Client: The target is arsenate reductase from Alphaproteobacteria: MDNIKIYHNPKCSKSREALKLLNNKGLTIDIVLYMVNRLTYNDLKLILNKLNITPNELIRKNEKKYKELISIKNNPTDDDLINFMIDHPNLIQRPIVEIDGKIVVARPPEKILDLIKSNMSP

The starting nanobody, numbered sequentially along its chain, is: QVQLQESGGGLVQPGGSLRLSCAASGSSFRPYSMGWYRQVPGKERELVATIDIGGDTDFADSARGRFTISRGNAKNTVYLQMNNLKPEDTAVYYCWSLEAGYRGTQTWGQGTQVTVSS

Computed backbone of the complex, before any changes:
Amino acid sequence: MDNIKIYHNPKCSKSREALKLLNNKGLTIDIVLYMVNRLTYNDLKLILNKLNITPNELIRKNEKKYKELISIKNNPTDDDLINFMIDHPNLIQRPIVEIDGKIVVARPPEKILDLIKSNMSP
Amino acid sequence: QVQLQESGGGLVQPGGSLRLSCAASGSSFRPYSMGWYRQVPGKERELVATIDIGGDTDFADSARGRFTISRGNAKNTVYLQMNNLKPEDTAVYYCWSLEAGYRGTQTWGQGTQVTVSS
């Protein structure tokens, strides 16, 4: 199990639980602090492709910022939604965990345990 | 490289208190989060408490209500106040930090022994 990446928001309890699970296993983790260093458009396209979901499925709709943005630009396109998430990274669902090319939105965080098991088979 | 140094561990009777301190040193240390994990030999590491740059805290259920966590801004220091200690709190306590940089970097201290025994 060599390539472990977490897209981590330290202010999110689910993201902290995910990092805790990985740390408890003693795994070496590439931590992407996307709230500090913004993801690019190409980064998000790759994440969406690996997850096999649309931007509408990745964006957090319960945030005040989302509601503000859609009040200004009604009926946003997929590109609009991706740009919303670049400009306002708190809109990205978290945590996102990738292990050896397999990727999940870890909600609940226990999905990570399934991902670890599938990559640690003898 | 960032280094974390724990202090304040020791032997204490049940019901007693200890205050752990962790000081960060190194060149450009900018912790986003700091906190404490603990480990009993032969068991998995367990989160105890964290505090982020904004002062938001998180606690394990076993620590909630008995422990508090705080930080000293000027010294890049985190404190764990442990009250009403129980034998099951006996462990090596590790300071932990998550530094913001190009990518997130975790740093671990060497550990300090806390022993709760009559």
């Amino acid at each position: 199990m060599d390539n472990i990446k977490i897209y981590h928001n330290p202010k999110c309890s689910k993201s902290r639980e995910a990092l805790k699970l990985l740390n408890n296993k003693g795994l070496t983790i590439d931590i992407v602090l996307y709230m500090v260093n913004r993801l690019t458009y190409n980064d998000l396209k790759l994440i969406l492709n690996k997850l096999n979901i649309t931007p509408n499925e990745l964006i957090r709709k319960n945030e005040k910022k989302y509601k503000e943005l859609i009040s200004i630009k009604n009926n946003p396109t997929d590109d609009d939604l991706i740009n919303f998430m670049i400009d306002h990274p708190n809109l990205i669902q978290r945590p996102i965990v990738e292990i050896d090319g397999k990727i999940v939105v870890a909600r609940p965080p226990e999905k990570i345990l399934d991902l670890i098991k599938s990559n640690m088979s003898p | 490289q960032v280094q974390l140094q724990e202090s304040g561990g020791g032997l204490v009777q049940p019901g007693g208190s200890l205050r752990l301190s962790c000081a960060a040193s190194g060149s450009s240390f900018r912790p986003y989060s700091m906190g404490w994990y603990r480990q009993v030999p032969g068991k998995e590491r367990e989160l105890v408490a964290t505090i982020d740059i904004g002062g938001d805290t998180d606690f394990a259920d076993s620590a909630r209500g008995r422990f508090t966590i705080s930080r000293g801004n000027a010294k890049n220091t985190v404190y764990l106040q442990m009250n009403n200690l129980k034998p099951e709190d006996t462990a090596v306590y590790y300071c932990w930090s998550l530094e913001a940089g190009y990518r997130g970097t975790q740093t671990w201290g060497q550990g300090t022994q806390v022993t709760v025994s009559s």

Consultant: Every structure and binding outcome here comes from prediction, and nothing is measured.

Client: What happens with R103F and G104S in the binder's CDR3?

Consultant: Computed binding goes down sharply. Originally, Arg103 forms a salt bridge with target Asp30, and Gly104 makes a backbone-to-backbone hydrogen bond with target Ile31, on the same strand. The candidate has no reliable placement. Phenylalanine cannot pair charges and serine may crowd the strand, but their effects are not separated.

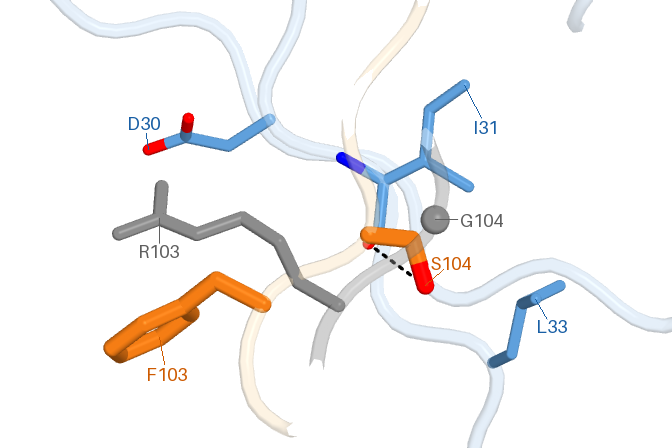
R103F and G104S near target Asp30, Ile31 and Leu33, with old side chains gray, new ones orange and target residues blue. The close-ups each come from a single predicted structure, whose polar contacts are dashed; the description keeps to bonds found in a majority of the models.

Client: How about L98N, Y102A and G104A, in the same loop?

Consultant: The calculation strongly disfavors them. In the incumbent, still the starting design, Leu98 rests against target Ile31, Gly104 bonds to that residue's backbone, and the Tyr102 backbone bonds to target Asn37. No dependable complex emerges afterward. Losing a hydrophobic contact or glycine's compactness could each contribute.

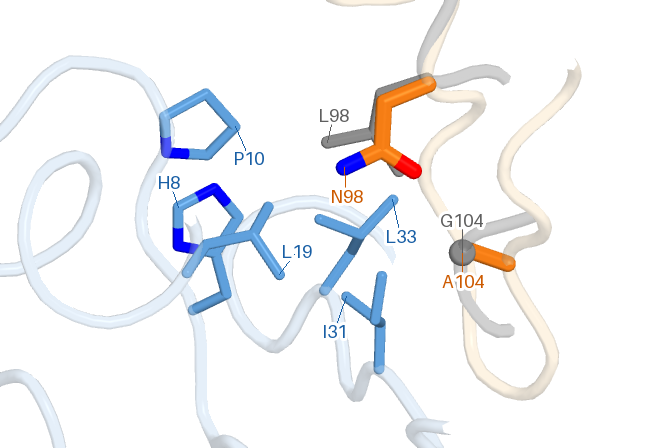
L98N and G104A laid onto the earlier design's pose, near target Pro10, Leu19, Ile31 and Leu33.

Client: And W96E with Y102F, also in CDR3?

Consultant: Predicted affinity decreases greatly. Trp96 only grazes target Leu19 and Asn23, and Tyr102 bonds through its backbone, so these contacts do not explain why the candidate cannot be placed. Perhaps tryptophan supports the loop in a way charged glutamate cannot.

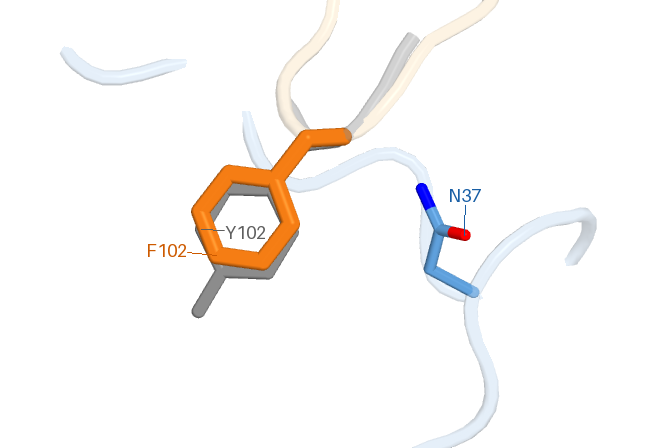
Y102F beside target Asn37.

Client: What do D58R in CDR2 and G104D in CDR3 do?

Consultant: They are predicted to be very harmful. Asp58 forms a salt bridge with Arg16 on a target helix, which arginine would be expected to repel. Aspartate at 104 adds bulk and charge where the backbones meet. Either could matter, and the new contacts are uncertain.

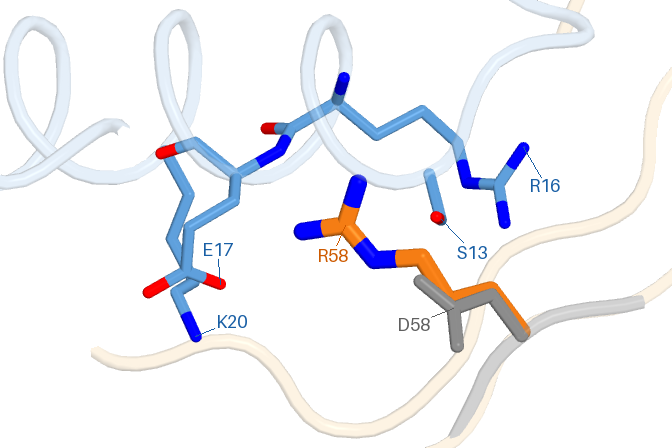
D58R laid onto the earlier design's pose, near target Ser13, Arg16, Glu17 and Lys20.

Client: What about Y32F in CDR1 with Q106N in CDR3?

Consultant: Computed binding is about level, so the incumbent stays. The ring at 32 shifts from target Pro10 to Leu33. Asn106 keeps glutamine's hydrogen bond to target Asn23, trading contact with Ile31 for Thr28 and Ile29 and bonding to the target backbone at Leu27 and Ile29. Framework contacts with target Asn24 and Lys25 grow while binder Asp58 loses its salt bridge, so gains and losses may cancel.

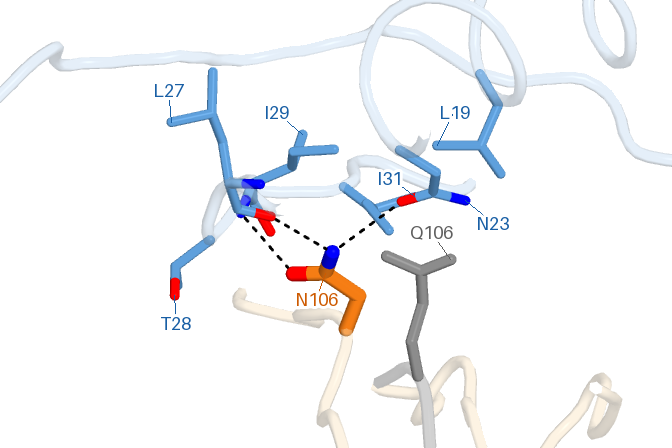
Q106N among target Asn23, Leu27, Thr28, Ile29 and Ile31.

Client: How does L98I fare alone?

Consultant: It is disfavored by the calculation. Leu98 lies against target Ile31, whereas the isoleucine candidate has no trustworthy binding arrangement. Both are hydrophobic, which suggests that shape matters here: isoleucine branches closer to the backbone.

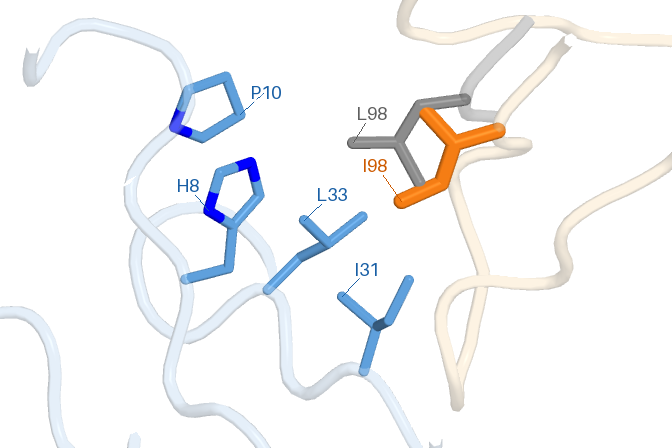
L98I near target His8, Pro10, Ile31 and Leu33.

Client: And E99W, next door?

Consultant: Predicted affinity is essentially unchanged, and the substitution is not kept. Both side chains merely brush target Leu33. Elsewhere, binder Glu44 and Leu47 gain contacts with target Lys25 and Asn24, but binder Asp58 loses its packing against target Arg16, and binder Arg103 approaches the target's like-charged Lys5.

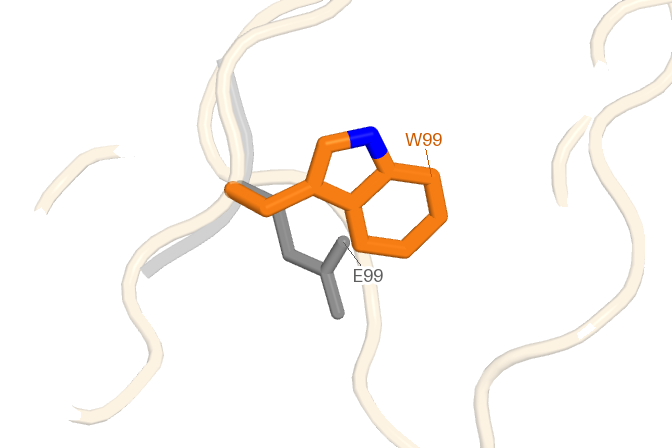
E99W, with no target residue close enough to draw.

Client: What does Q106I do?

Consultant: Computed binding goes down steeply. Gln106 hydrogen-bonds to target Asn23 and leans on Ile31; with isoleucine, no convincing complex appears. Since asparagine keeps that bond in a tolerated candidate, the polar amide is probably what this position needs.

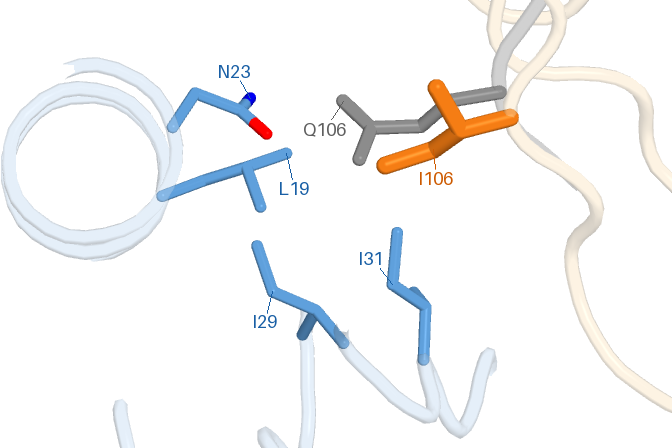
Q106I near target Leu19, Asn23, Ile29 and Ile31.

Client: What about D52Y and D58W in CDR2, plus R103H?

Consultant: The combination is predicted to be harmful. Asp52 only skims target Lys11, but Asp58 and Arg103 pair with target Arg16 and Asp30. The candidate's placement is uncertain. Exchanging complementary charges for rings is a plausible cause, though no substitution can be singled out.

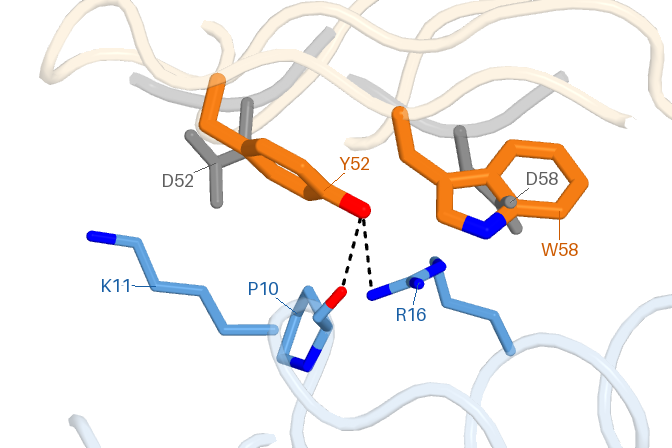
D52Y and D58W near target Pro10, Lys11 and Arg16.

Client: How does D58E fare?

Consultant: Predicted affinity increases, and this candidate becomes the incumbent. Glu58 keeps the salt bridge with target Arg16. In the framework, Glu44 now nestles against target Lys25, and Arg45 gains packing and a backbone-to-backbone bond with target Asn24. The longer acid may preserve the charge pair while letting the framework settle against the helix.

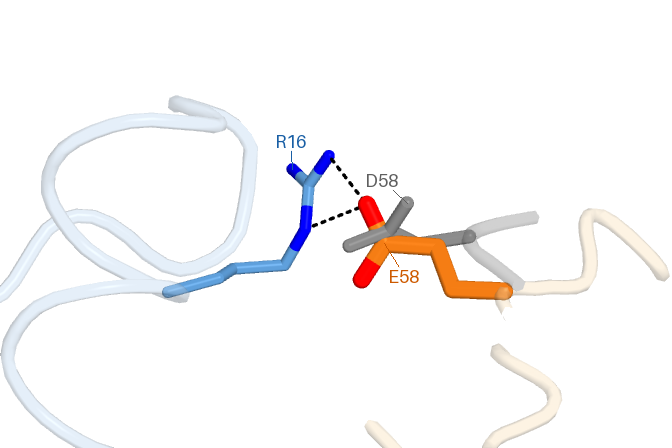
D58E beside target Arg16.

Client: And Y32F together with Y102R and T105I in CDR3?

Consultant: The calculation favors them, and all three carry forward. Phe32 keeps the incumbent's contacts with target Pro10 and Leu33 and adds Val36, a nonpolar patch that may suit a ring without a hydroxyl. Arg102 retains the backbone bond to target Asn37, so that bond does not require tyrosine. Neither residue at 105 holds a lasting target contact. The gain belongs to the set.

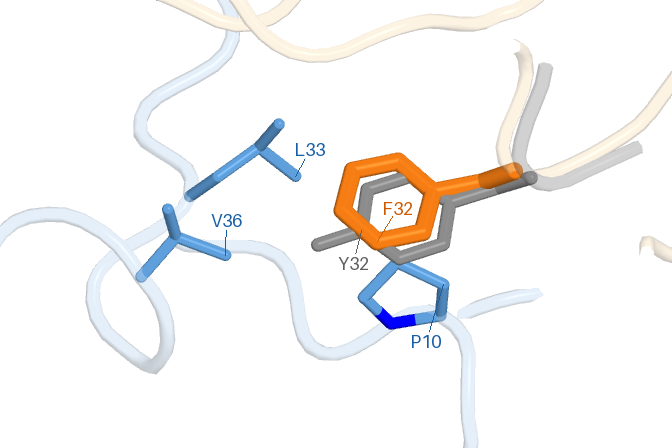
Y32F near target Pro10, Leu33 and Val36.

Client: What comes of G54D in CDR2 with E99R?

Consultant: Computed binding goes up, making this the incumbent. Position 54 has no consistent target contact before or after, and 99 still only grazes target Leu33, although binder Arg103 gains contact with target Ile31. The substituted residues' own contacts do not explain the gain.

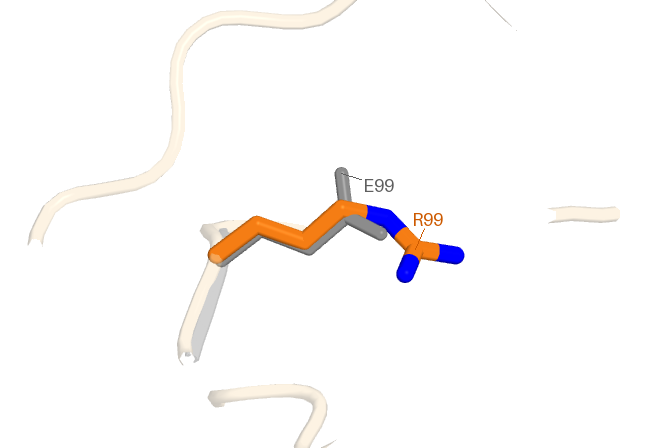
E99R, with no target residue near enough to show.

Client: What about G101R in CDR3?

Consultant: Predicted affinity decreases. The backbone bond to target Asn37 survives, and binder Asp52 gains a salt bridge with target Lys11, but binder Arg103 loses its contact with target Ile31. Adding a side chain may disturb a loop shape that glycine permits.

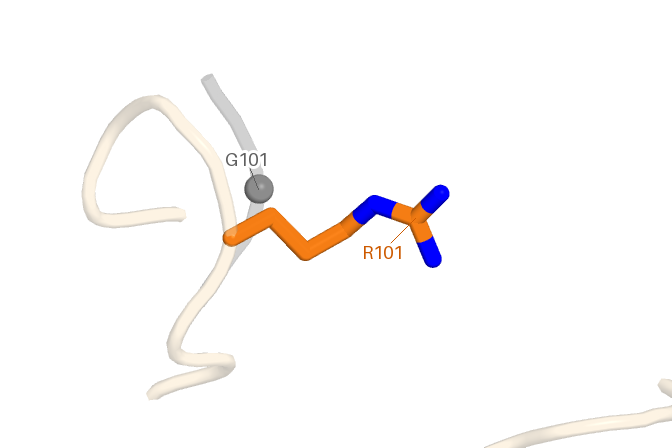
G101R, with no target residue within drawing range.

Client: And I53W in CDR2 with G104F?

Consultant: This pair is heavily disfavored by the calculation. Ile53 has no persistent target contact, while Gly104 pairs with the backbone of target Ile31. The candidate cannot be placed reliably. A ring at 104 could obstruct that pairing, though Trp53 may contribute too.

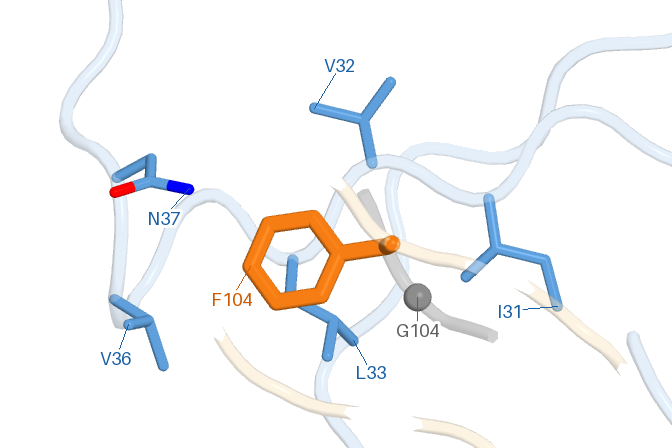
G104F near target Ile31, Val32, Leu33, Val36 and Asn37.

Client: How does G101I compare with the incumbent?

Consultant: It is predicted to be very harmful. The backbone bond to target Asn37 fades to a faint touch. Binder Phe32 loses packing with target Leu33, as does binder Arg103 with target Asp30 and Ile31. New salt bridges from binder Asp52 and Asp56 to target Lys11 do not compensate. Branching near the backbone may distort this loop more than arginine does.

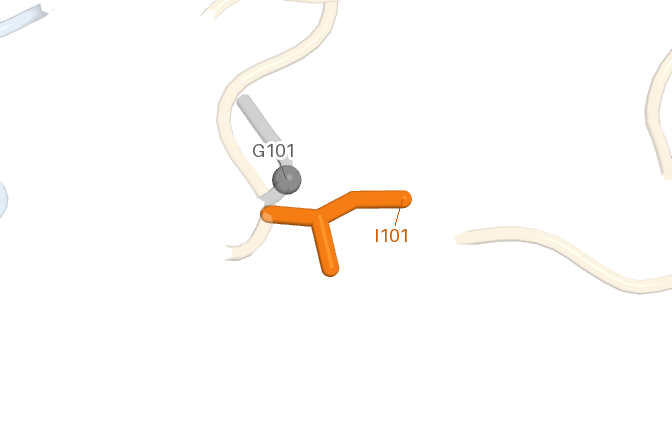
G101I, with no target residue close enough to appear.

Client: What does A100L do in that loop?

Consultant: Computed binding goes up, and the substitution is kept. Alanine scarcely reaches target Leu33, while leucine sits against both Pro10 and Leu33, probably covering this nonpolar patch more fully. Binder Phe32 shifts from target Leu33 to Lys11. Binder Arg45 loses a bond to the backbone of target Asn23, and binder Arg103 is no longer near the target's positive Lys5.

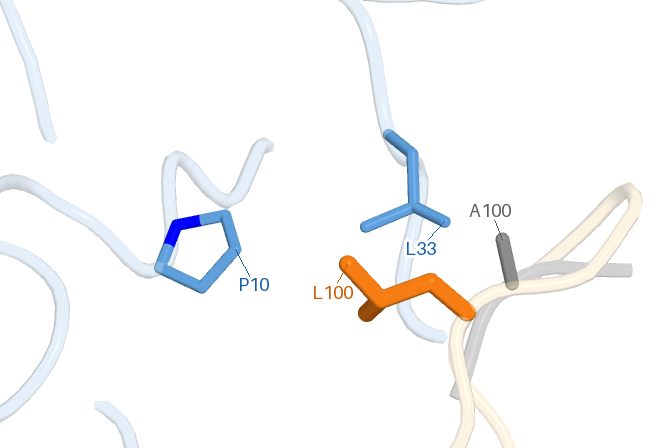
A100L beside target Pro10 and Leu33.

Client: Which design is best overall?

Consultant: The one carrying Y32F, G54D, D58E, E99R, A100L, Y102R and T105I. The calculation favors it greatly over the start and models its interface with confidence.

Its sequence is: QVQLQESGGGLVQPGGSLRLSCAASGSSFRPFSMGWYRQVPGKERELVATIDIDGDTEFADSARGRFTISRGNAKNTVYLQMNNLKPEDTAVYYCWSLRLGRRGIQTWGQGTQVTVSS

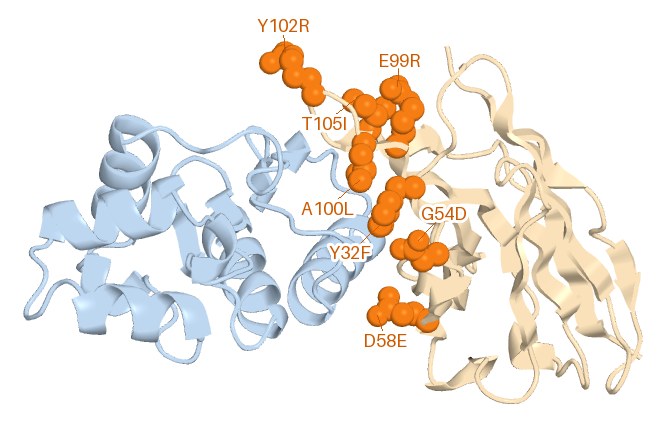
The whole final complex, with the target pale blue, the binder pale orange and side chains that differ from the start as orange spheres.

Client: So what does this target want from a binder?

Consultant: The predictions favor a CDR3 whose backbone bonds to target Ile31 through Gly104 and to target Asn37 through residue 102. They favor glycine at 101 and apparently at 104, though the latter is only ever replaced alongside other substitutions. Leucine is preferred at 98, and an amide at 106 to meet target Asn23, which binder Tyr37 and Trp108 also contact. Hydrophobic Leu100 and Phe32 cover the patch around target Pro10 and Leu33.

Around these, the favored design matches charges: binder Glu58 with target Arg16, binder Glu44 with target Lys25, binder Arg103 with target Asp30, and binder Asp52, Asp54 and Asp56 with target Lys11. The predictions argue against isoleucine at 98 or 106 and bulk at 101 and, less certainly, against adding a side chain at 104, replacing Trp96, or giving up the charge pairs at 58 and 103.